A binder for this site faces a mixed chemical problem. The surface combines nonpolar side chains, charged groups and exposed backbone, and any polar group that loses its water on being covered needs a new partner. The target is the small subunit of an assimilatory nitrite reductase (NAD(P)H) from Cellvibrionaceae, and the design is a minibinder of 83 residues. All structures and outcomes described here are computed predictions, not experimental measurements.

Target sequence: MSDLNWETVCDASDLLPEIGARALLGKDQVAMFRIKDKLFAVNAIDPFTNAAVLARGIVGSLKNQIVVASPLLKQHFNLETGSCLEDETVSIKTYAIRENDGKIQLALK

Starting binder: QYFKGVEKALYILLGGLGEEKIEKYFNKVKKEYGIDVSIAEFFKLYDEAETEILKKKKVLLNENLTDEEIDKIIDEVIKRLKQ

Modelled complex:
């Protein structure tokens, strides 16, 4: 548990503030975000449409949570927990993400 | 809850490329297929076609797609819509 299998996915400069990017981690499509020097990684698939659009979502703060809004249906997902604000029974997978030696790295949790 | 119309889908997918390119692709879809398709179906097909390019690049950044790659994605979406 203490050792994660980190994969390098891009340069740290490729992940622009508040503009999401999408990477592959194994079979998963992962949406990555940089917000105020914090990094977040969630599954890119919007579970309400089954389209990998969440990296294109608008990030913000809602109900004291850091969220991304799906560009299609406007549901909000908490970027820390993956929980949907509009439907507590729905959540998306989150991933480990870090900046190391000028690179963005992802890992399964 | 759905956004309607291919034009809105294209604004979401390609808005960073400018209105001229959005109009180009909207007109192409309209001419070759029409516009009677759900926004969710359009996004699903776009995502499937884009994913093949993503597998080759490992990371898909908006600025990393070339015009030729976007053309190919749109052509594949239209092809699948006709099936």

Each trial makes one replacement in the template, meaning the best binder so far, and is judged against it.

Trial 1 changes aspartate 47 to threonine in the binder's third helix. The starting design has no reliable placement on the target, so the aspartate's contacts are unknown. The variant comes out far ahead in the prediction. Thr47 rests against target Ala52 and hydrogen-bonds to its backbone. A small, neutral hydroxyl side chain probably suits this spot better than a carboxylate, which is costly to strip of water. This variant becomes the template.

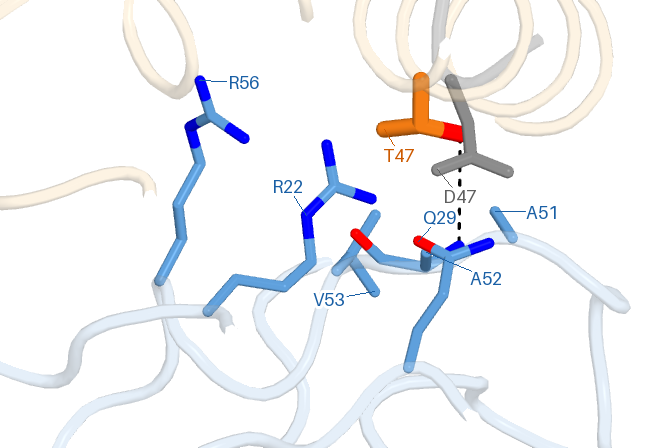
Aspartate 47 to threonine near target Ala51, Ala52 and Val53, with the old side chain gray, the new one orange and target residues blue. In every panel, a dashed line is a polar contact in that particular model; the description keeps to bonds found in a majority of the models.

In trial 2 the replacement is leucine 54 to phenylalanine, further along the same helix. The leucine nestles among target Arg22, Ala23, Leu24 and Gln29. The calculation strongly disfavors the change. Phenylalanine touches only Arg22, and binder Val59 loses contact with target Ala23, suggesting that a rigid ring cannot settle where the branched chain fits.

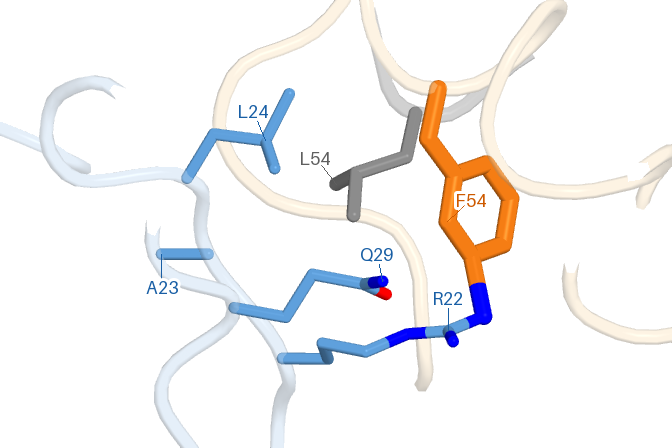
Leucine 54 to phenylalanine, with target Arg22, Ala23, Leu24 and Gln29.

Trial 3 takes glutamate 50 to glutamine, also in the third helix. The glutamate forms salt bridges with target Arg22 and Arg56. This replacement is predicted to impair binding. Glutamine offers only a hydrogen bond to Arg22, and binder Leu13, Ile39 and Thr51 lose their respective contacts with target Arg56, Leu72 and Gln29. Since the shape hardly changes, the missing charge is the likely cause.

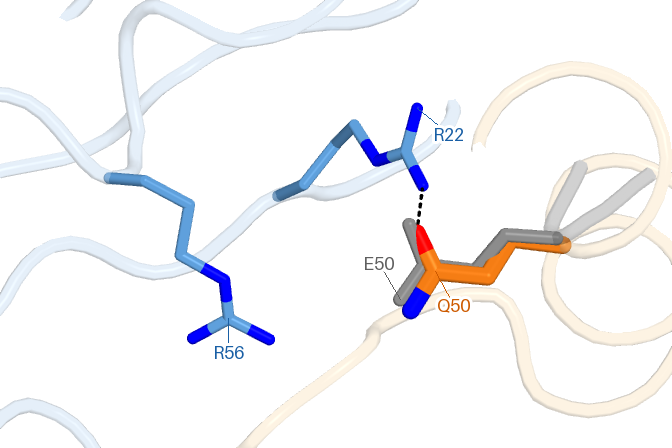
Glutamate 50 to glutamine, with target Arg22 and Arg56.

Trial 4 changes glutamate 50 to lysine, reversing the charge that pairs with those target arginines. The variant falls far behind in the prediction. It has no dependable docked position, so its contacts cannot be read, but repulsion between the lysine and the arginines is a reasonable inference.

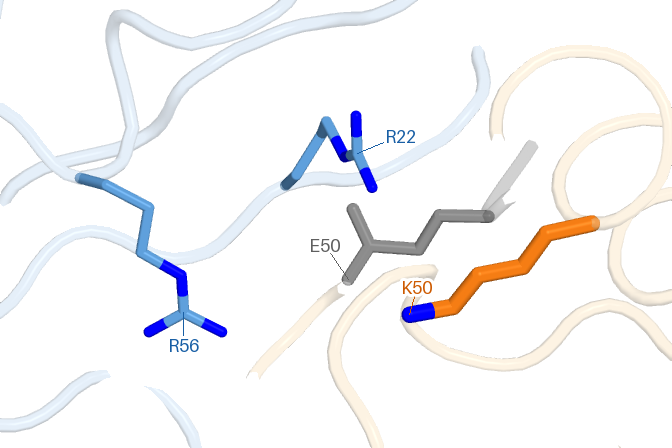
Glutamate 50 to lysine, beside target Arg22 and Arg56.

Trial 5 moves to the first helix with leucine 13 to aspartate. The leucine lies against target Arg56. The calculation disfavors the replacement. Aspartate finds no lasting partner, and the binder shifts: its Tyr11 meets target Ile58 and Lys74 and its Phe43 meets Arg56, while its Ile12, Ile39 and Thr51 lose contacts. An acid need not pair with a nearby arginine, which here seems to serve as a packing surface.

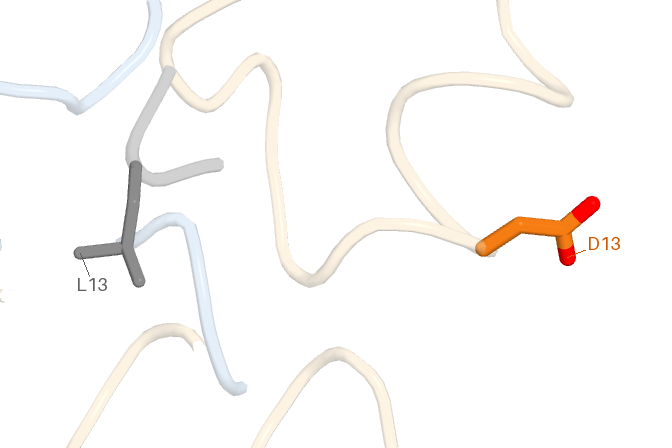
Leucine 13 to aspartate, with the old binder superimposed on the new pose.

In trial 6 the change is valine 59 to leucine, in the loop after the third helix. The valine sits against target Val9 and Ala23. Binding is predicted to suffer greatly. Leucine reaches target Cys10 and Asp14 instead, and binder Leu60 gains contact with target Arg22. The longer chain apparently overshoots the space that valine fills, although both are nonpolar.

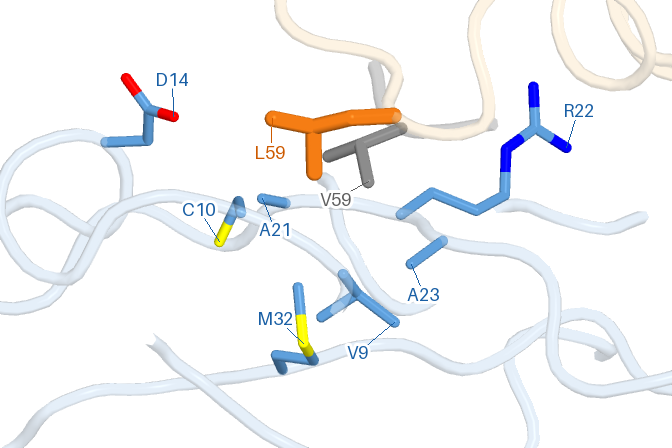
Valine 59 to leucine, with target Val9, Cys10, Asp14 and Ala23.

Trial 7 changes leucine 13 to glutamate, placing a longer acid where the leucine leans on target Arg56. This variant comes out behind in the prediction. Glutamate makes no persistent contact, and the binder moves. Its Phe43 meets target Arg56 and its Lys44 engages target Thr49 and Ala51, but its Ile12 and Ile39 leave target Pro71 and Leu72. Both acids point to the loss of nonpolar packing as the probable cost.

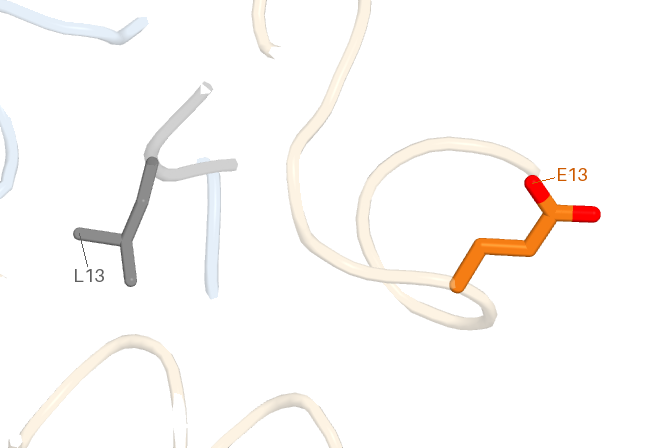
Leucine 13 to glutamate, with the old binder overlaid on the new pose.

Trial 8 takes leucine 54 to methionine, at the contact with target Arg22, Ala23, Leu24 and Gln29. The replacement is strongly disfavored by the calculation. Methionine retains only Leu24. Binder Thr51 gains a hydrogen bond to target Arg22, but binder Lys58 and Leu60 lose their backbone hydrogen bonds with target Leu24 and Arg22. Leucine's shape may therefore help hold the neighboring loop against the target strand.

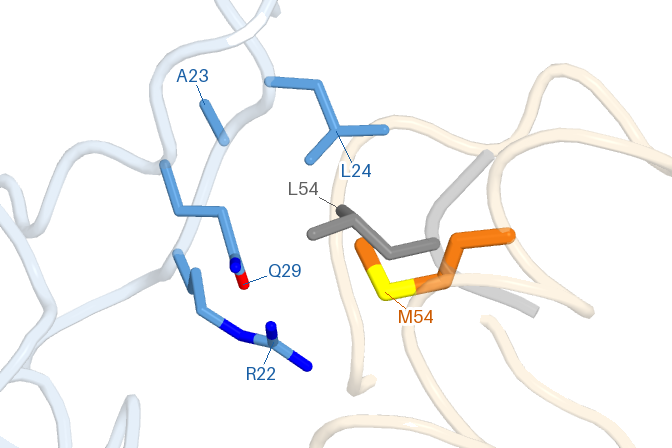
Leucine 54 to methionine, among target Arg22, Ala23, Leu24 and Gln29.

Trial 9 changes lysine 58 to tryptophan. This loop residue hydrogen-bonds through its backbone to the backbone of target Leu24. The prediction puts the variant far behind, with no trustworthy placement on the target. Tryptophan could in principle make the same bond, so that contact alone does not explain the result.

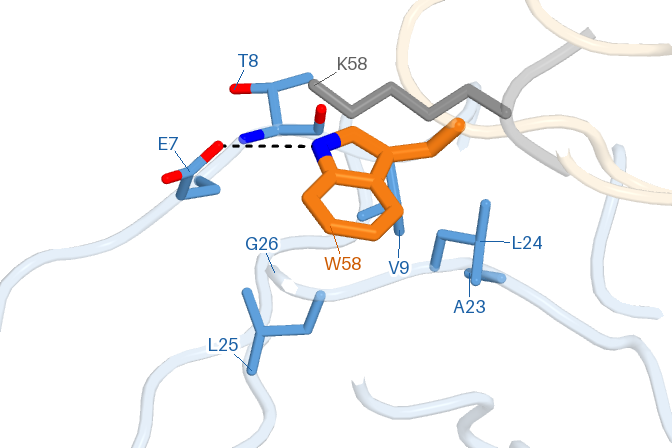
Lysine 58 to tryptophan, near target Glu7, Thr8, Val9 and Leu24.

In trial 10 the replacement is isoleucine 12 to phenylalanine, in the first helix, where the isoleucine touches target Pro71. Predicted binding is essentially unchanged, and the template keeps isoleucine. The ring only grazes target Arg56, Pro71 and Lys74, so the added bulk seems to be tolerated without finding a snug fit.

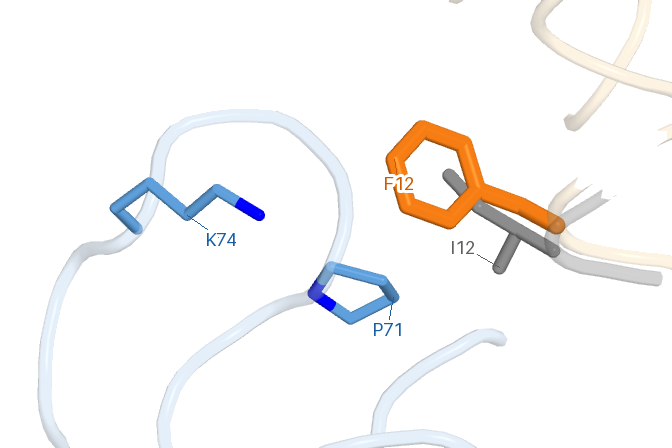
Isoleucine 12 to phenylalanine, with target Pro71 and Lys74.

Trial 11 changes lysine 58 to phenylalanine, at the backbone pairing with target Leu24. It is predicted to impair binding severely. The ring settles on target Val9, Cys10 and Ala23, and the binder repositions. Its Phe43 trades target Leu72 for Ala51 and its Ile12 reaches target Arg56, while its Thr51 and Leu54 lose target Gln29 and Arg22, respectively. The new nonpolar contact plausibly comes at the expense of the wider interface.

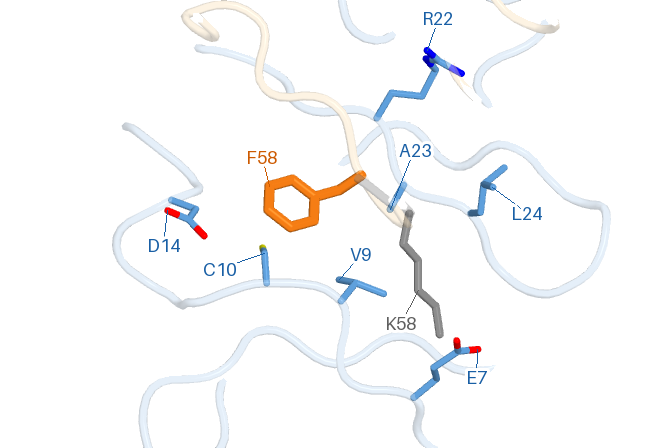
Lysine 58 to phenylalanine, with target Val9, Cys10, Ala23 and Leu24.

Trial 12 takes lysine 44 to arginine in the third helix. The lysine only brushes target Thr49, Asn50 and Ala51. The two designs come out about level in the prediction, and the template stands. Arginine skims the same residues, so exchanging one positive side chain for another probably alters little.

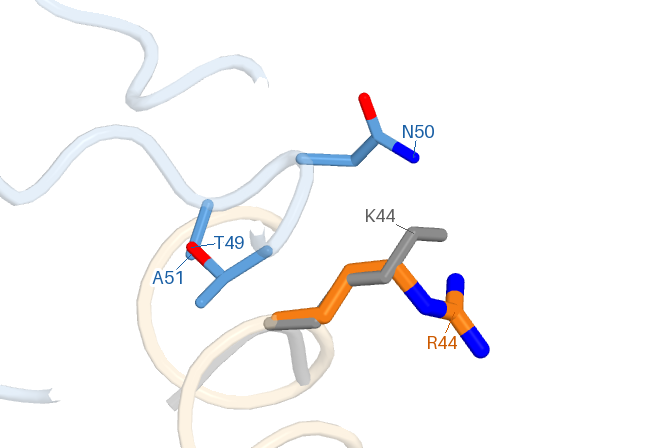
Lysine 44 to arginine, beside target Thr49, Asn50 and Ala51.

Trial 13 changes tyrosine 46 to aspartate, in the same helix. The tyrosine makes only glancing contact with target Arg56. The calculation disfavors this variant by a wide margin and gives it no reliable binding position. So slight a contact does not account for the loss. The ring may support the binder's own fold, and aspartate is also a poor helix former.

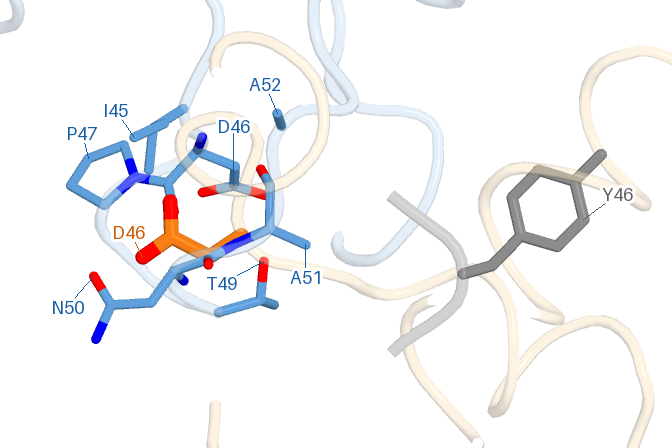
Tyrosine 46 to aspartate, with the variant laid onto the earlier design's pose near target Thr49, Asn50, Ala51 and Ala52.

In trial 14 the change is leucine 54 to arginine, bringing a charge to where leucine meets target Arg22, Ala23, Leu24 and Gln29. A large loss of binding is predicted. The new arginine holds no stable contact, and binder Lys55 leaves target Leu24, although binder Lys58 gains a hydrogen bond to the backbone of target Thr8. A long cation is presumably ill suited to a largely nonpolar patch bordered by another arginine.

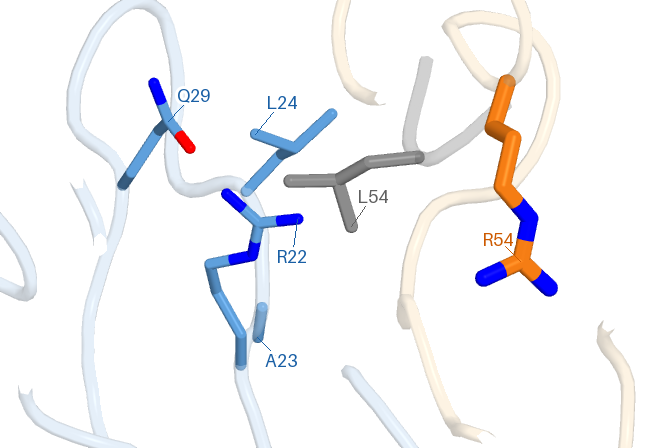
Leucine 54 to arginine, with target Arg22, Ala23, Leu24 and Gln29.

Trial 15 changes lysine 58 to methionine, keeping a flexible chain on the residue whose backbone pairs with target Leu24. The variant comes out far behind in the prediction, and no convincing complex emerges. Aromatic bulk therefore cannot explain every result here. Tryptophan, phenylalanine and methionine all exchange a positive charge for a hydrophobic group, which may be their shared drawback.

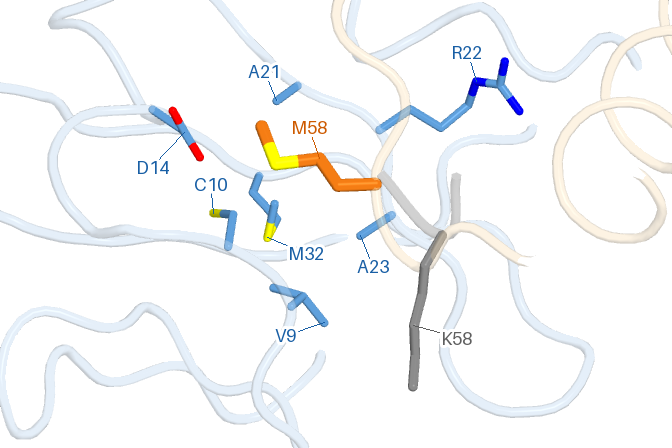
Lysine 58 to methionine, near target Val9, Cys10, Asp14 and Ala23.

Trial 16 takes alanine 40 to isoleucine, early in the third helix. The alanine has no consistent contact with the target. This replacement is predicted to improve binding. Isoleucine reaches target Thr49, probably covering surface that a methyl group is too short to meet. The template now carries Ile40 along with Thr47.

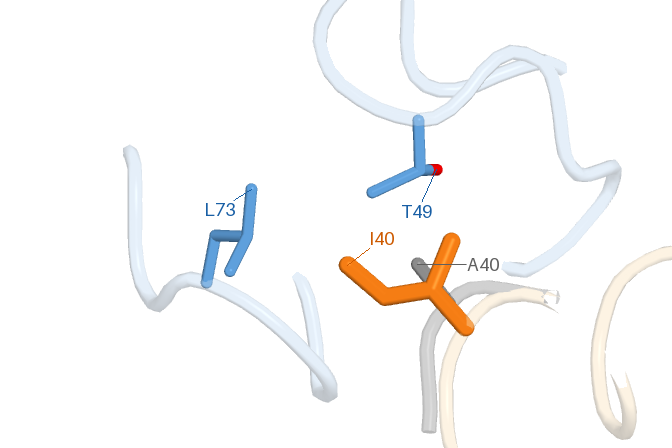
Alanine 40 to isoleucine, with target Thr49 and Leu73.

Trial 17 changes leucine 54 to serine, shortening the side chain that lies among target Arg22, Ala23, Leu24 and Gln29. Against the updated template, the calculation heavily disfavors it. Serine keeps no regular contact, and binder Lys55 loses target Leu24. Serine is likely too small and polar to fill the leucine's place.

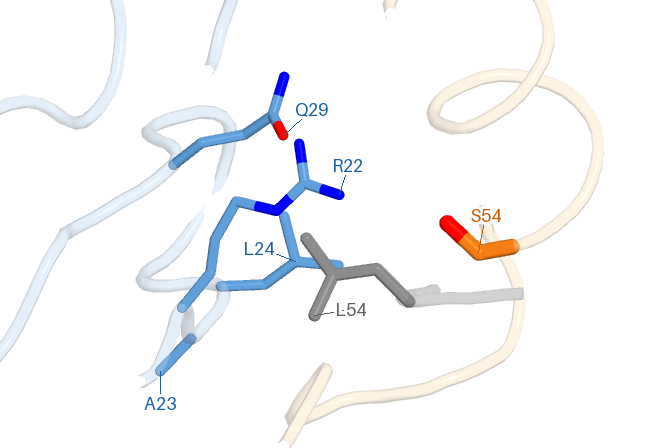
Leucine 54 to serine, beside target Arg22, Ala23, Leu24 and Gln29.

In trial 18 the replacement is glutamate 50 to tryptophan, at the salt bridges with target Arg22 and Arg56. The variant trails far behind in the prediction and cannot be placed with any certainty. Aromatic rings can stack on arginine, but here a bulky neutral group appears to be no substitute for the negative charge.

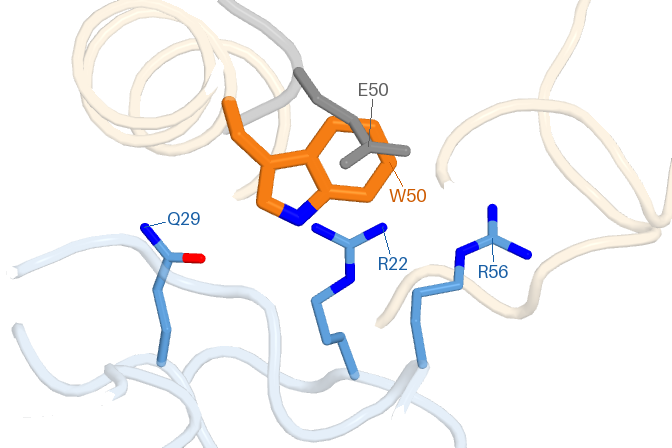
Glutamate 50 to tryptophan, with target Arg22, Gln29 and Arg56.

Trial 19 changes phenylalanine 43 to alanine in the third helix. The ring lies against target Val53 and Leu72. The replacement is favored by the calculation. Alanine still touches Leu72, binder Ile40 gains target Leu73, binder Lys44 settles on target Asn50, and the hydrogen bond from binder Thr47 to the backbone of target Ala52 reappears. Removing the ring may let the helix seat more closely. Ala43 joins the template.

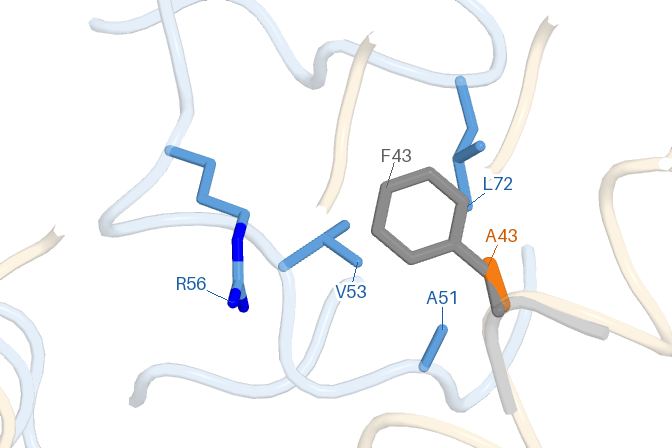
Phenylalanine 43 to alanine, with target Ala51, Val53, Arg56 and Leu72.

The best design of the series combines Ile40, Ala43 and Thr47. It comes out far ahead of the start in the prediction, and its interface is modelled with confidence.

Its sequence: QYFKGVEKALYILLGGLGEEKIEKYFNKVKKEYGIDVSIIEFAKLYTEAETEILKKKKVLLNENLTDEEIDKIIDEVIKRLKQ

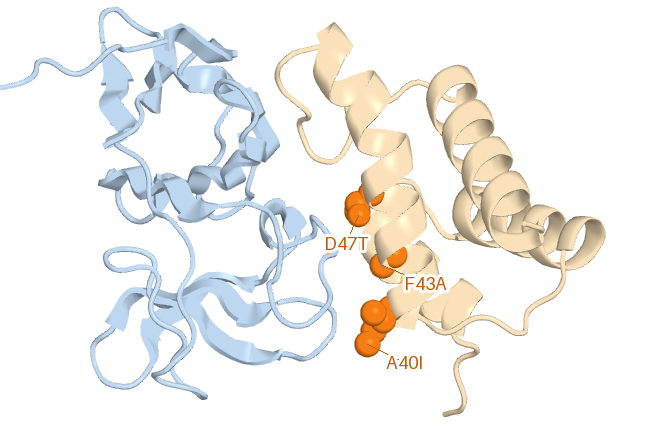
The whole final complex, with the target pale blue, the binder pale orange and the side chains that differ from the start as orange spheres.

Against this target, the predictions favor a helix that lies close to the surface and carries well-placed polar groups. On the binder, that means a branched nonpolar residue at 40 for target Thr49 and Leu73, a small residue at 43 beside target Leu72, and threonine at 47 for the backbone of target Ala52. Position 50 calls for glutamate to bridge target Arg22 and Arg56. At 54, leucine is preferred over every alternative tried, whether aromatic, flexible, charged or small.

They also favor a loop that follows the target's strand, with binder Lys58 and Leu60 bonding backbone to backbone with target Leu24 and Arg22. In the final model Lys58 also forms a salt bridge with target Glu7, a possible reason for its value, and binder Val59 fits against target Val9, Cys10 and Ala23. From the first helix, binder Leu13 supplies nonpolar packing on target Arg56.

The calculations tolerate phenylalanine at binder position 12 and arginine at 44, without a gain from either. They argue against acids at 13, aspartate at 46 or 47, loss of the negative charge at 50, hydrophobic replacements at 58, and lengthening valine to leucine at 59.